Tuning a minibinder against PexRD54

The starting design was a 68-residue minibinder that laid its second and third helices across a largely helical face of its target, the WY domain-containing RxLR effector PexRD54 from Phytophthora. All structures and binding effects described here were predicted by computation, not measured in a laboratory.

Target sequence: MNDPSTVKIAKLVQREQSKYWLDEKTPPRIVFHFLKLNKAEEKTLASSDFKVWAKYLNDFNHRYPKEKTTMLDGLMAKGNYIEISLLRIFDAAKKDPSTEKLATNLQNALINKWIVAKEKPAHLRGLFNGVPTSDEMNARYVEKLEALSRNTS

Starting binder: SKKELNLKEILELGEEVKKILSAISTSELTSVLVEFYKKYNPSEDSFKKVLRFGFSMFKKEMMRRLFG

Co-folded model of the target and the binder:
Amino acid sequence: MNDPSTVKIAKLVQREQSKYWLDEKTPPRIVFHFLKLNKAEEKTLASSDFKVWAKYLNDFNHRYPKEKTTMLDGLMAKGNYIEISLLRIFDAAKKDPSTEKLATNLQNALINKWIVAKEKPAHLRGLFNGVPTSDEMNARYVEKLEALSRNTS
Amino acid sequence: SKKELNLKEILELGEEVKKILSAISTSELTSVLVEFYKKYNPSEDSFKKVLRFGFSMFKKEMMRRLFG
Repeated sequence: MNDPSTVKIAKLVQREQSKYWLDEKTPPRIVFHFLKLNKAEEKTLASSDFKVWAKYLNDFNHRYPKEKTTMLDGLMAKGNYIEISLLRIFDAAKKDPSTEKLATNLQNALINKWIVAKEKPAHLRGLFNGVPTSDEMNARYVEKLEALSRNTS
Repeated sequence: SKKELNLKEILELGEEVKKILSAISTSELTSVLVEFYKKYNPSEDSFKKVLRFGFSMFKKEMMRRLFG
């Protein structure tokens, strides 16, 4: 097979697949499954398929702003990852320099989600008991709550 | 030279694309579909039709399995 011909057809397949998903208004949470990222576990953020998904998420949010989906919401969508799994995934991704910044930003997004939901730190400690990363994130959450209390009291 | 596929061929080959998508990860898909392209030697337009039908079948199957 000629390598230039192979690259041309590969690009055609990739373009047609993304175009099909976007034209069909396929939710990013579903494309996550099509790319099998829900099975990647600790390697999810480092996967080349994650880059494909992240680009699709951006294109989807641009084209369909009324149905905008955050990256965290996509990761946590029904059938994808539950919170305890994401704590483990983000912890592993922080140890890899290529994904450290992304993992930290996603941890911060999760903490902000807890703030909005008015989660109690003690309740979160009970839910995630025995997961070492959860203790570190709980401490960050408490510090942020205390900082917010100082500004409002 | 490149072949224009009729409707029956597009549907049958689209079914094969759906099976490929179901069997392997999307990160491995490119080399398999390139070999598929070489085997059937379709025009680019015919291949796009095969792909679109296969993607459609795959999406319906995955949605059914994931969400009933």

The binder's Leu33, Val34, Tyr37, Phe47 and Leu51 covered a hydrophobic patch around target Ile9, Leu12 and Val13. Farther along, binder Phe55 lay against target Tyr20, and binder Lys59 formed a salt bridge with target Glu24. The end of the third helix reached a second patch at target Ile30, His33 and Phe34. Each candidate was made from, and compared with, the best design so far, called the template.

1. Leu66→Ile changed a residue near the binder's C-terminus that rested against target His33. The mutation was predicted to be neutral and was not kept. Isoleucine reached target Ile30 as well as His33, but the wider contact brought no evident advantage.

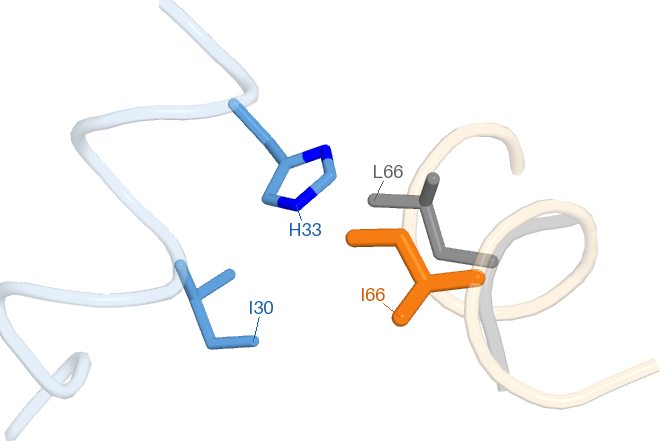
Leu66→Ile beside target Ile30 and His33, with the old side chain in gray, the new one in orange and target residues in blue. Each close-up shows one of several predicted models, with close polar atoms joined by dashes; only those that persist from model to model count as bonds in the text.

2. Phe67→Met replaced the neighboring aromatic ring, which touched target Ile30. Predicted binding was about the same, and the template stayed. Methionine made no lasting contact with the target, suggesting that the ring had contributed little.

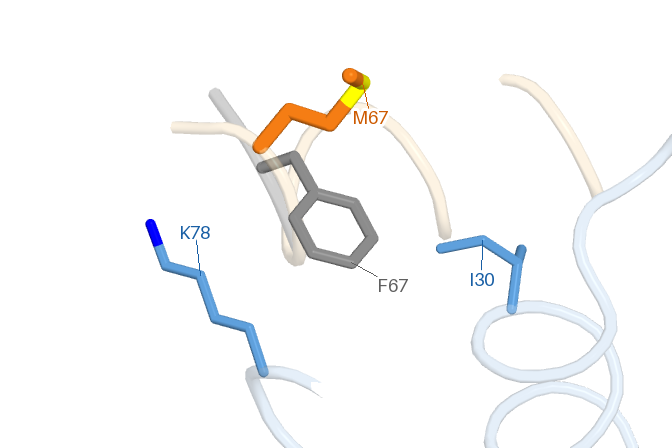
Phe67→Met, shown with target Ile30 and Lys78.

3. Leu33→Ile altered a second-helix residue that sat against target Val13. The modelled interface neither improved nor deteriorated, so leucine remained. Isoleucine held the same contact, as might be expected of an equally sized hydrophobic residue. Shifts elsewhere, including new salt bridges to target Glu16 and Asp23, produced no net gain.

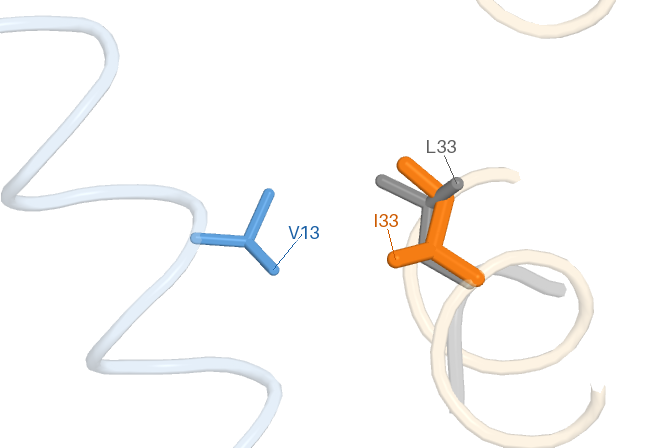
Leu33→Ile next to target Val13.

4. Arg52→Asn removed a positive charge from the third helix, where arginine only grazed target Glu16 and Tyr20. This candidate was predicted to bind about as well as the template and was set aside. Asparagine stayed just as peripheral, which probably explains the indifference.

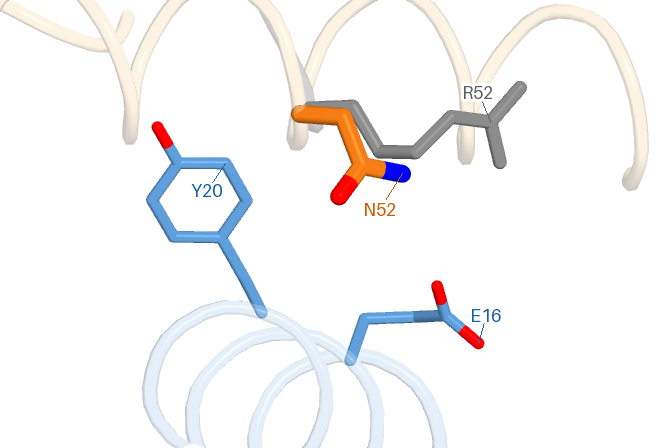
Arg52→Asn with target Glu16 and Tyr20.

5. Ser56→Arg put a long, charged side chain in place of a small third-helix residue touching target Tyr20. The prediction was neutral, and serine stayed. Arginine also met Tyr20, so the site seemed to have room for bulk without rewarding it.

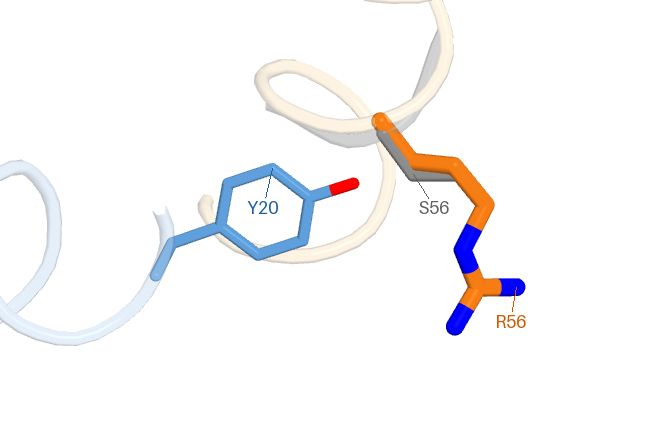
Ser56→Arg alongside target Tyr20.

6. Ser22→Leu and Thr30→Ser came together. Ser22, in the first helix, brushed target Lys36, while Thr30, in the second, lay against target Ala10. Predicted binding was stronger, and both mutations entered the template. Each new residue kept much the same contact, but binder Leu21 gained a backbone hydrogen bond to target Lys36, and binder Lys48 a salt bridge to target Glu16. Leucine may have steadied the end of its helix, or serine may have allowed a closer fit; neither mutation was tested alone.

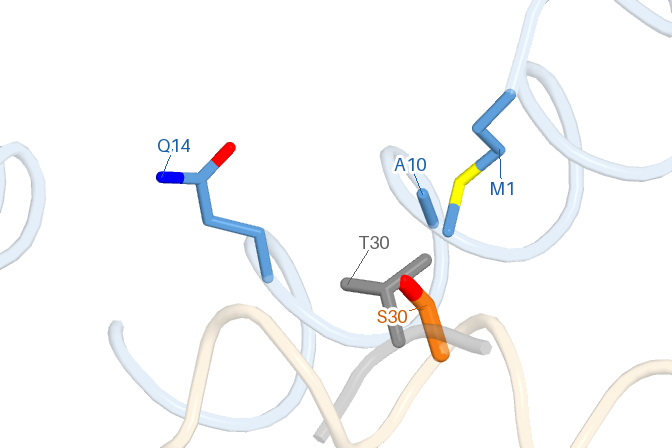
Thr30→Ser with target Met1, Ala10 and Gln14.

7. Leu21→Met changed the first-helix residue whose backbone now bonded to target Lys36. The modelled interface improved, and methionine was carried forward. The backbone bond persisted, while binder Ser30 gained hydrogen bonds to target Gln14 and the backbone of Ala10. Binder Val34 also reached that alanine, although the salt bridge from binder Lys48 disappeared. The flexible methionine may have acted indirectly, letting the second helix settle against the target.

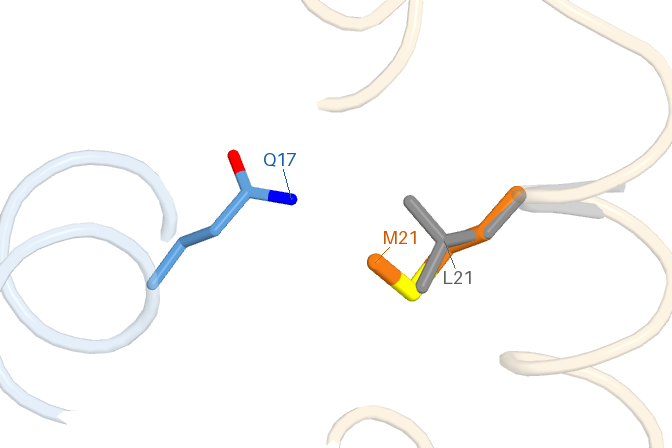
Leu21→Met, shown with target Gln17.

8. Phe55→Ile exchanged a ring in the middle of the third helix that contacted target Glu16, Gln17 and Tyr20. Predicted binding held level, leaving the template unchanged. Isoleucine reached the same residues, suggesting that a smaller hydrophobic side chain could do the ring's job.

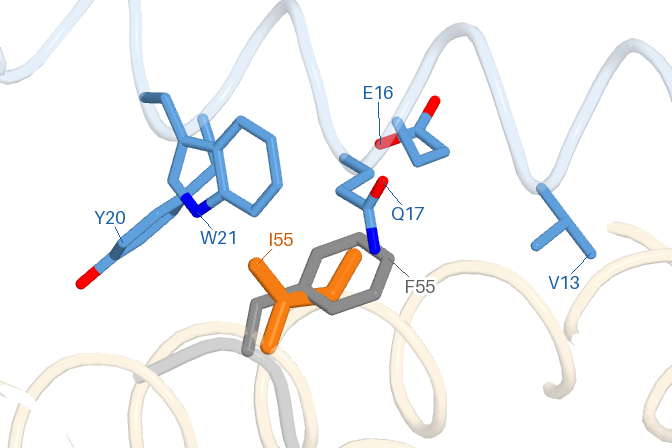
Phe55→Ile among target Val13, Glu16, Gln17, Tyr20 and Trp21.

9. Leu66→Met revisited a leucine that, in this template, touched both target Ile30 and His33. The mutation was predicted to be neutral and was not adopted. Methionine preserved those contacts. Like isoleucine before it, it appeared to be an adequate aliphatic substitute.

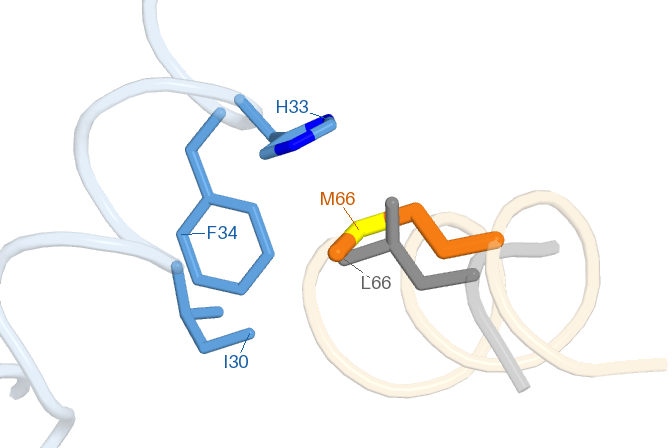
Leu66→Met with target Ile30, His33 and Phe34.

10. Phe47→Met replaced a third-helix ring nestled against target Ile9, Leu12 and Val13. The modelled interface deteriorated, so phenylalanine stayed. Methionine failed to engage the patch consistently, and the binder's second helix lost contacts with target Gln14, Leu35 and Asp49. The broad, rigid ring probably both covered the hydrophobic surface and helped hold the binder in position.

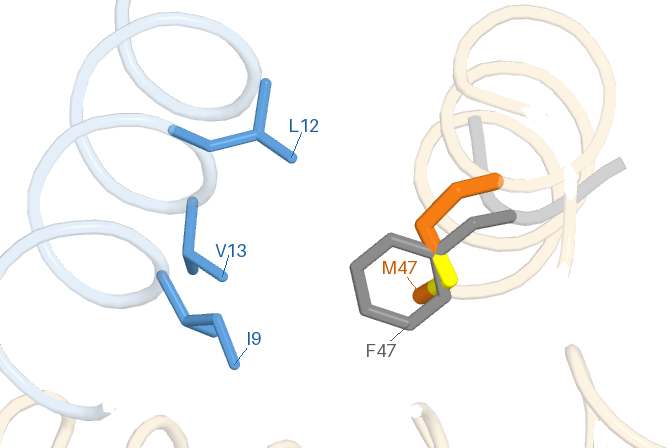
Phe47→Met beside target Ile9, Leu12 and Val13.

11. Leu33→Phe was paired with Arg52→Met. Leu33 touched target Val13, and Arg52 now lay near the similarly charged target Lys19. The candidate was predicted to bind worse and was dropped. Phe33 still met Val13 and Met52 leaned on target Tyr20, but binder Ser30 lost its hydrogen bond to the backbone of target Ala10. The larger ring may have crowded the second helix, though the pairing left the cause uncertain.

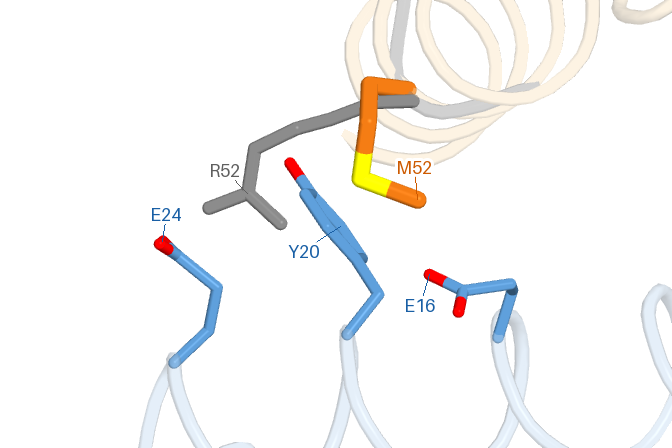
Arg52→Met with target Glu16, Tyr20 and Glu24.

12. Ser30→His and Lys59→Val changed two polar residues. Ser30 hydrogen-bonded to target Ala10 and Gln14, while Lys59 paired with target Glu24 and touched Phe34. Predicted binding was weaker, and neither mutation was kept. Histidine contacted target Ala10, Val13 and Gln14 without the hydrogen bonds, and valine retained Phe34 without the salt bridge. Either loss, or both, could have been responsible.

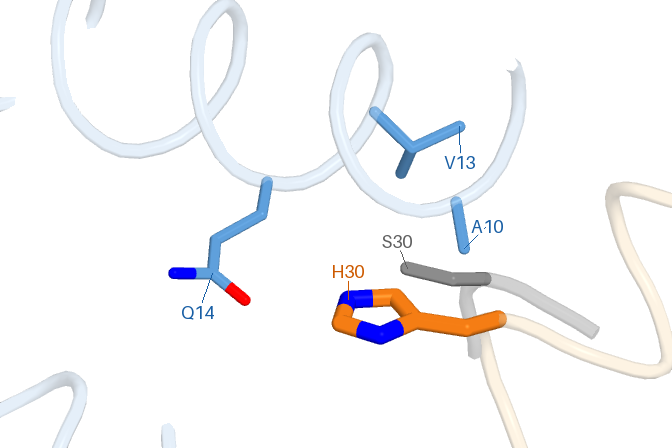
Ser30→His next to target Ala10, Val13 and Gln14.

13. Leu22→Arg accompanied Leu66→Phe. Leu22 made only glancing contact with target Lys36, whereas Leu66 rested on target Ile30 and His33. Together the mutations were predicted to be deleterious, and the template stood. Arg22 gained a backbone hydrogen bond to Lys36, but Phe66 came away from the target, leaving binder Met63 and Phe67 to pick up Ile30 and His33. The ring may have fitted poorly where aliphatic chains were tolerated, or arginine may have been unwelcome near a lysine.

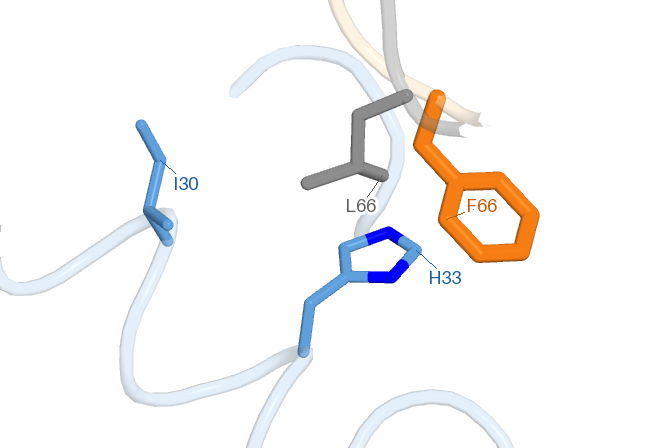
Leu66→Phe with target Ile30 and His33.

14. Glu44→Asp shortened an acidic residue early in the third helix that formed a salt bridge with target Lys8. Predicted binding was essentially unchanged, and glutamate remained. Aspartate no longer held onto the target, so the bridge was probably worth little, as is common for charge pairs exposed to water.

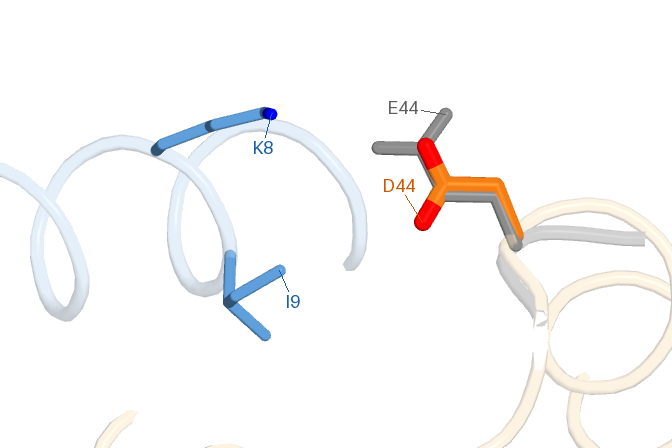
Glu44→Asp, shown with target Lys8 and Ile9.

15. Ser56→Val placed a branched hydrophobic group where serine met target Tyr20. The modelled interface was no better or worse, so the template was retained. Valine kept the contact, just as arginine had, reinforcing the impression of a permissive position.

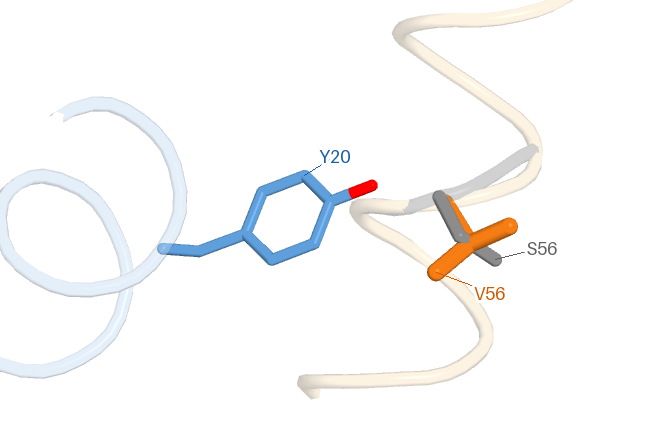
Ser56→Val beside target Tyr20.

16. Thr26→Asn altered a residue at the start of the second helix that lay against target Leu35. This candidate was predicted to bind better and became the template. Asparagine kept that contact and added hydrogen bonds to target Gln17 and Asp49. Elsewhere, binder Leu22 gained a backbone bond to target Lys36, and binder Ser30 traded its bond to target Ala10 for contact with Val13. The amide, able both to donate and to accept hydrogen bonds, likely reached partners that the shorter threonine could not.

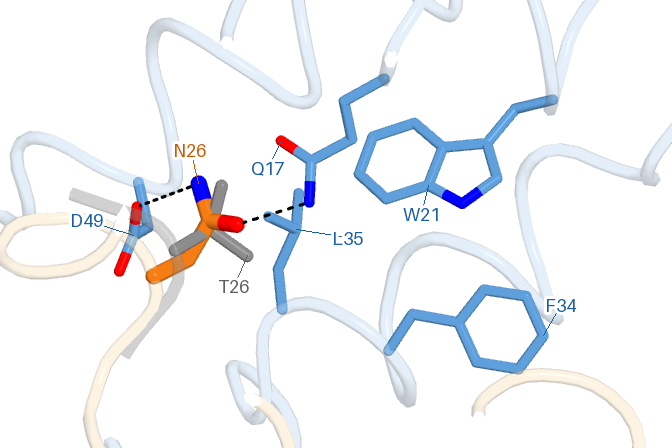
Thr26→Asn among target Gln17, Trp21, Phe34, Leu35 and Asp49.

The best design overall was candidate 16, carrying Leu21→Met, Ser22→Leu, Thr26→Asn and Thr30→Ser. It was predicted to bind far better than the starting design, and its interface was modelled with confidence.

Final binder: SKKELNLKEILELGEEVKKIMLAISNSELSSVLVEFYKKYNPSEDSFKKVLRFGFSMFKKEMMRRLFG

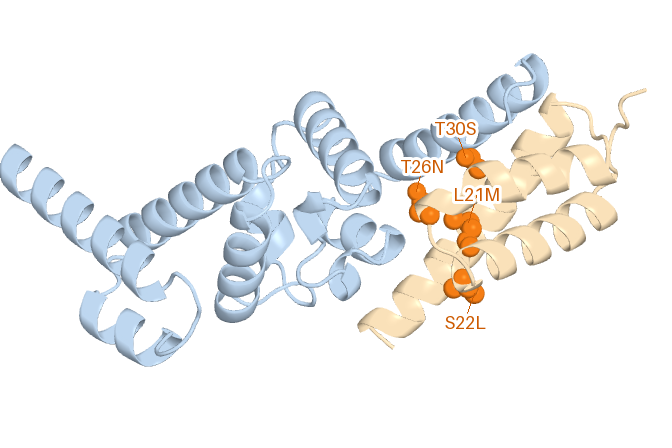
The whole final complex, with the target in pale blue, the binder in pale orange and side chains that differ from the start as orange spheres.

For this target, the predictions favored hydrophobic coverage combined with compact, well-placed polar side chains. The patch at target Ile9, Leu12 and Val13 preferred phenylalanine to methionine at binder position 47, with binder Leu33, Val34, Tyr37 and Leu51 alongside. The patch at target Ile30, His33 and Phe34 was covered by hydrophobic residues at the end of the third helix, where leucine, isoleucine and methionine served equally at position 66. Between the patches, the favored binder used Asn26 to bond with target Gln17 and Asp49, and Ser30 to bond with target Gln14. It also carried Met21 and Leu22, with backbone bonds to target Lys36, and kept Lys59 opposite target Glu24.

Single mutations at binder positions 44, 52, 55, 56 and 67 made little predicted difference. The predictions argued against giving up the ring at binder position 47. More tentatively, since these mutations came in pairs, they also argued against bulky rings at 30, 33 or 66 and against removing the positive charge at 59.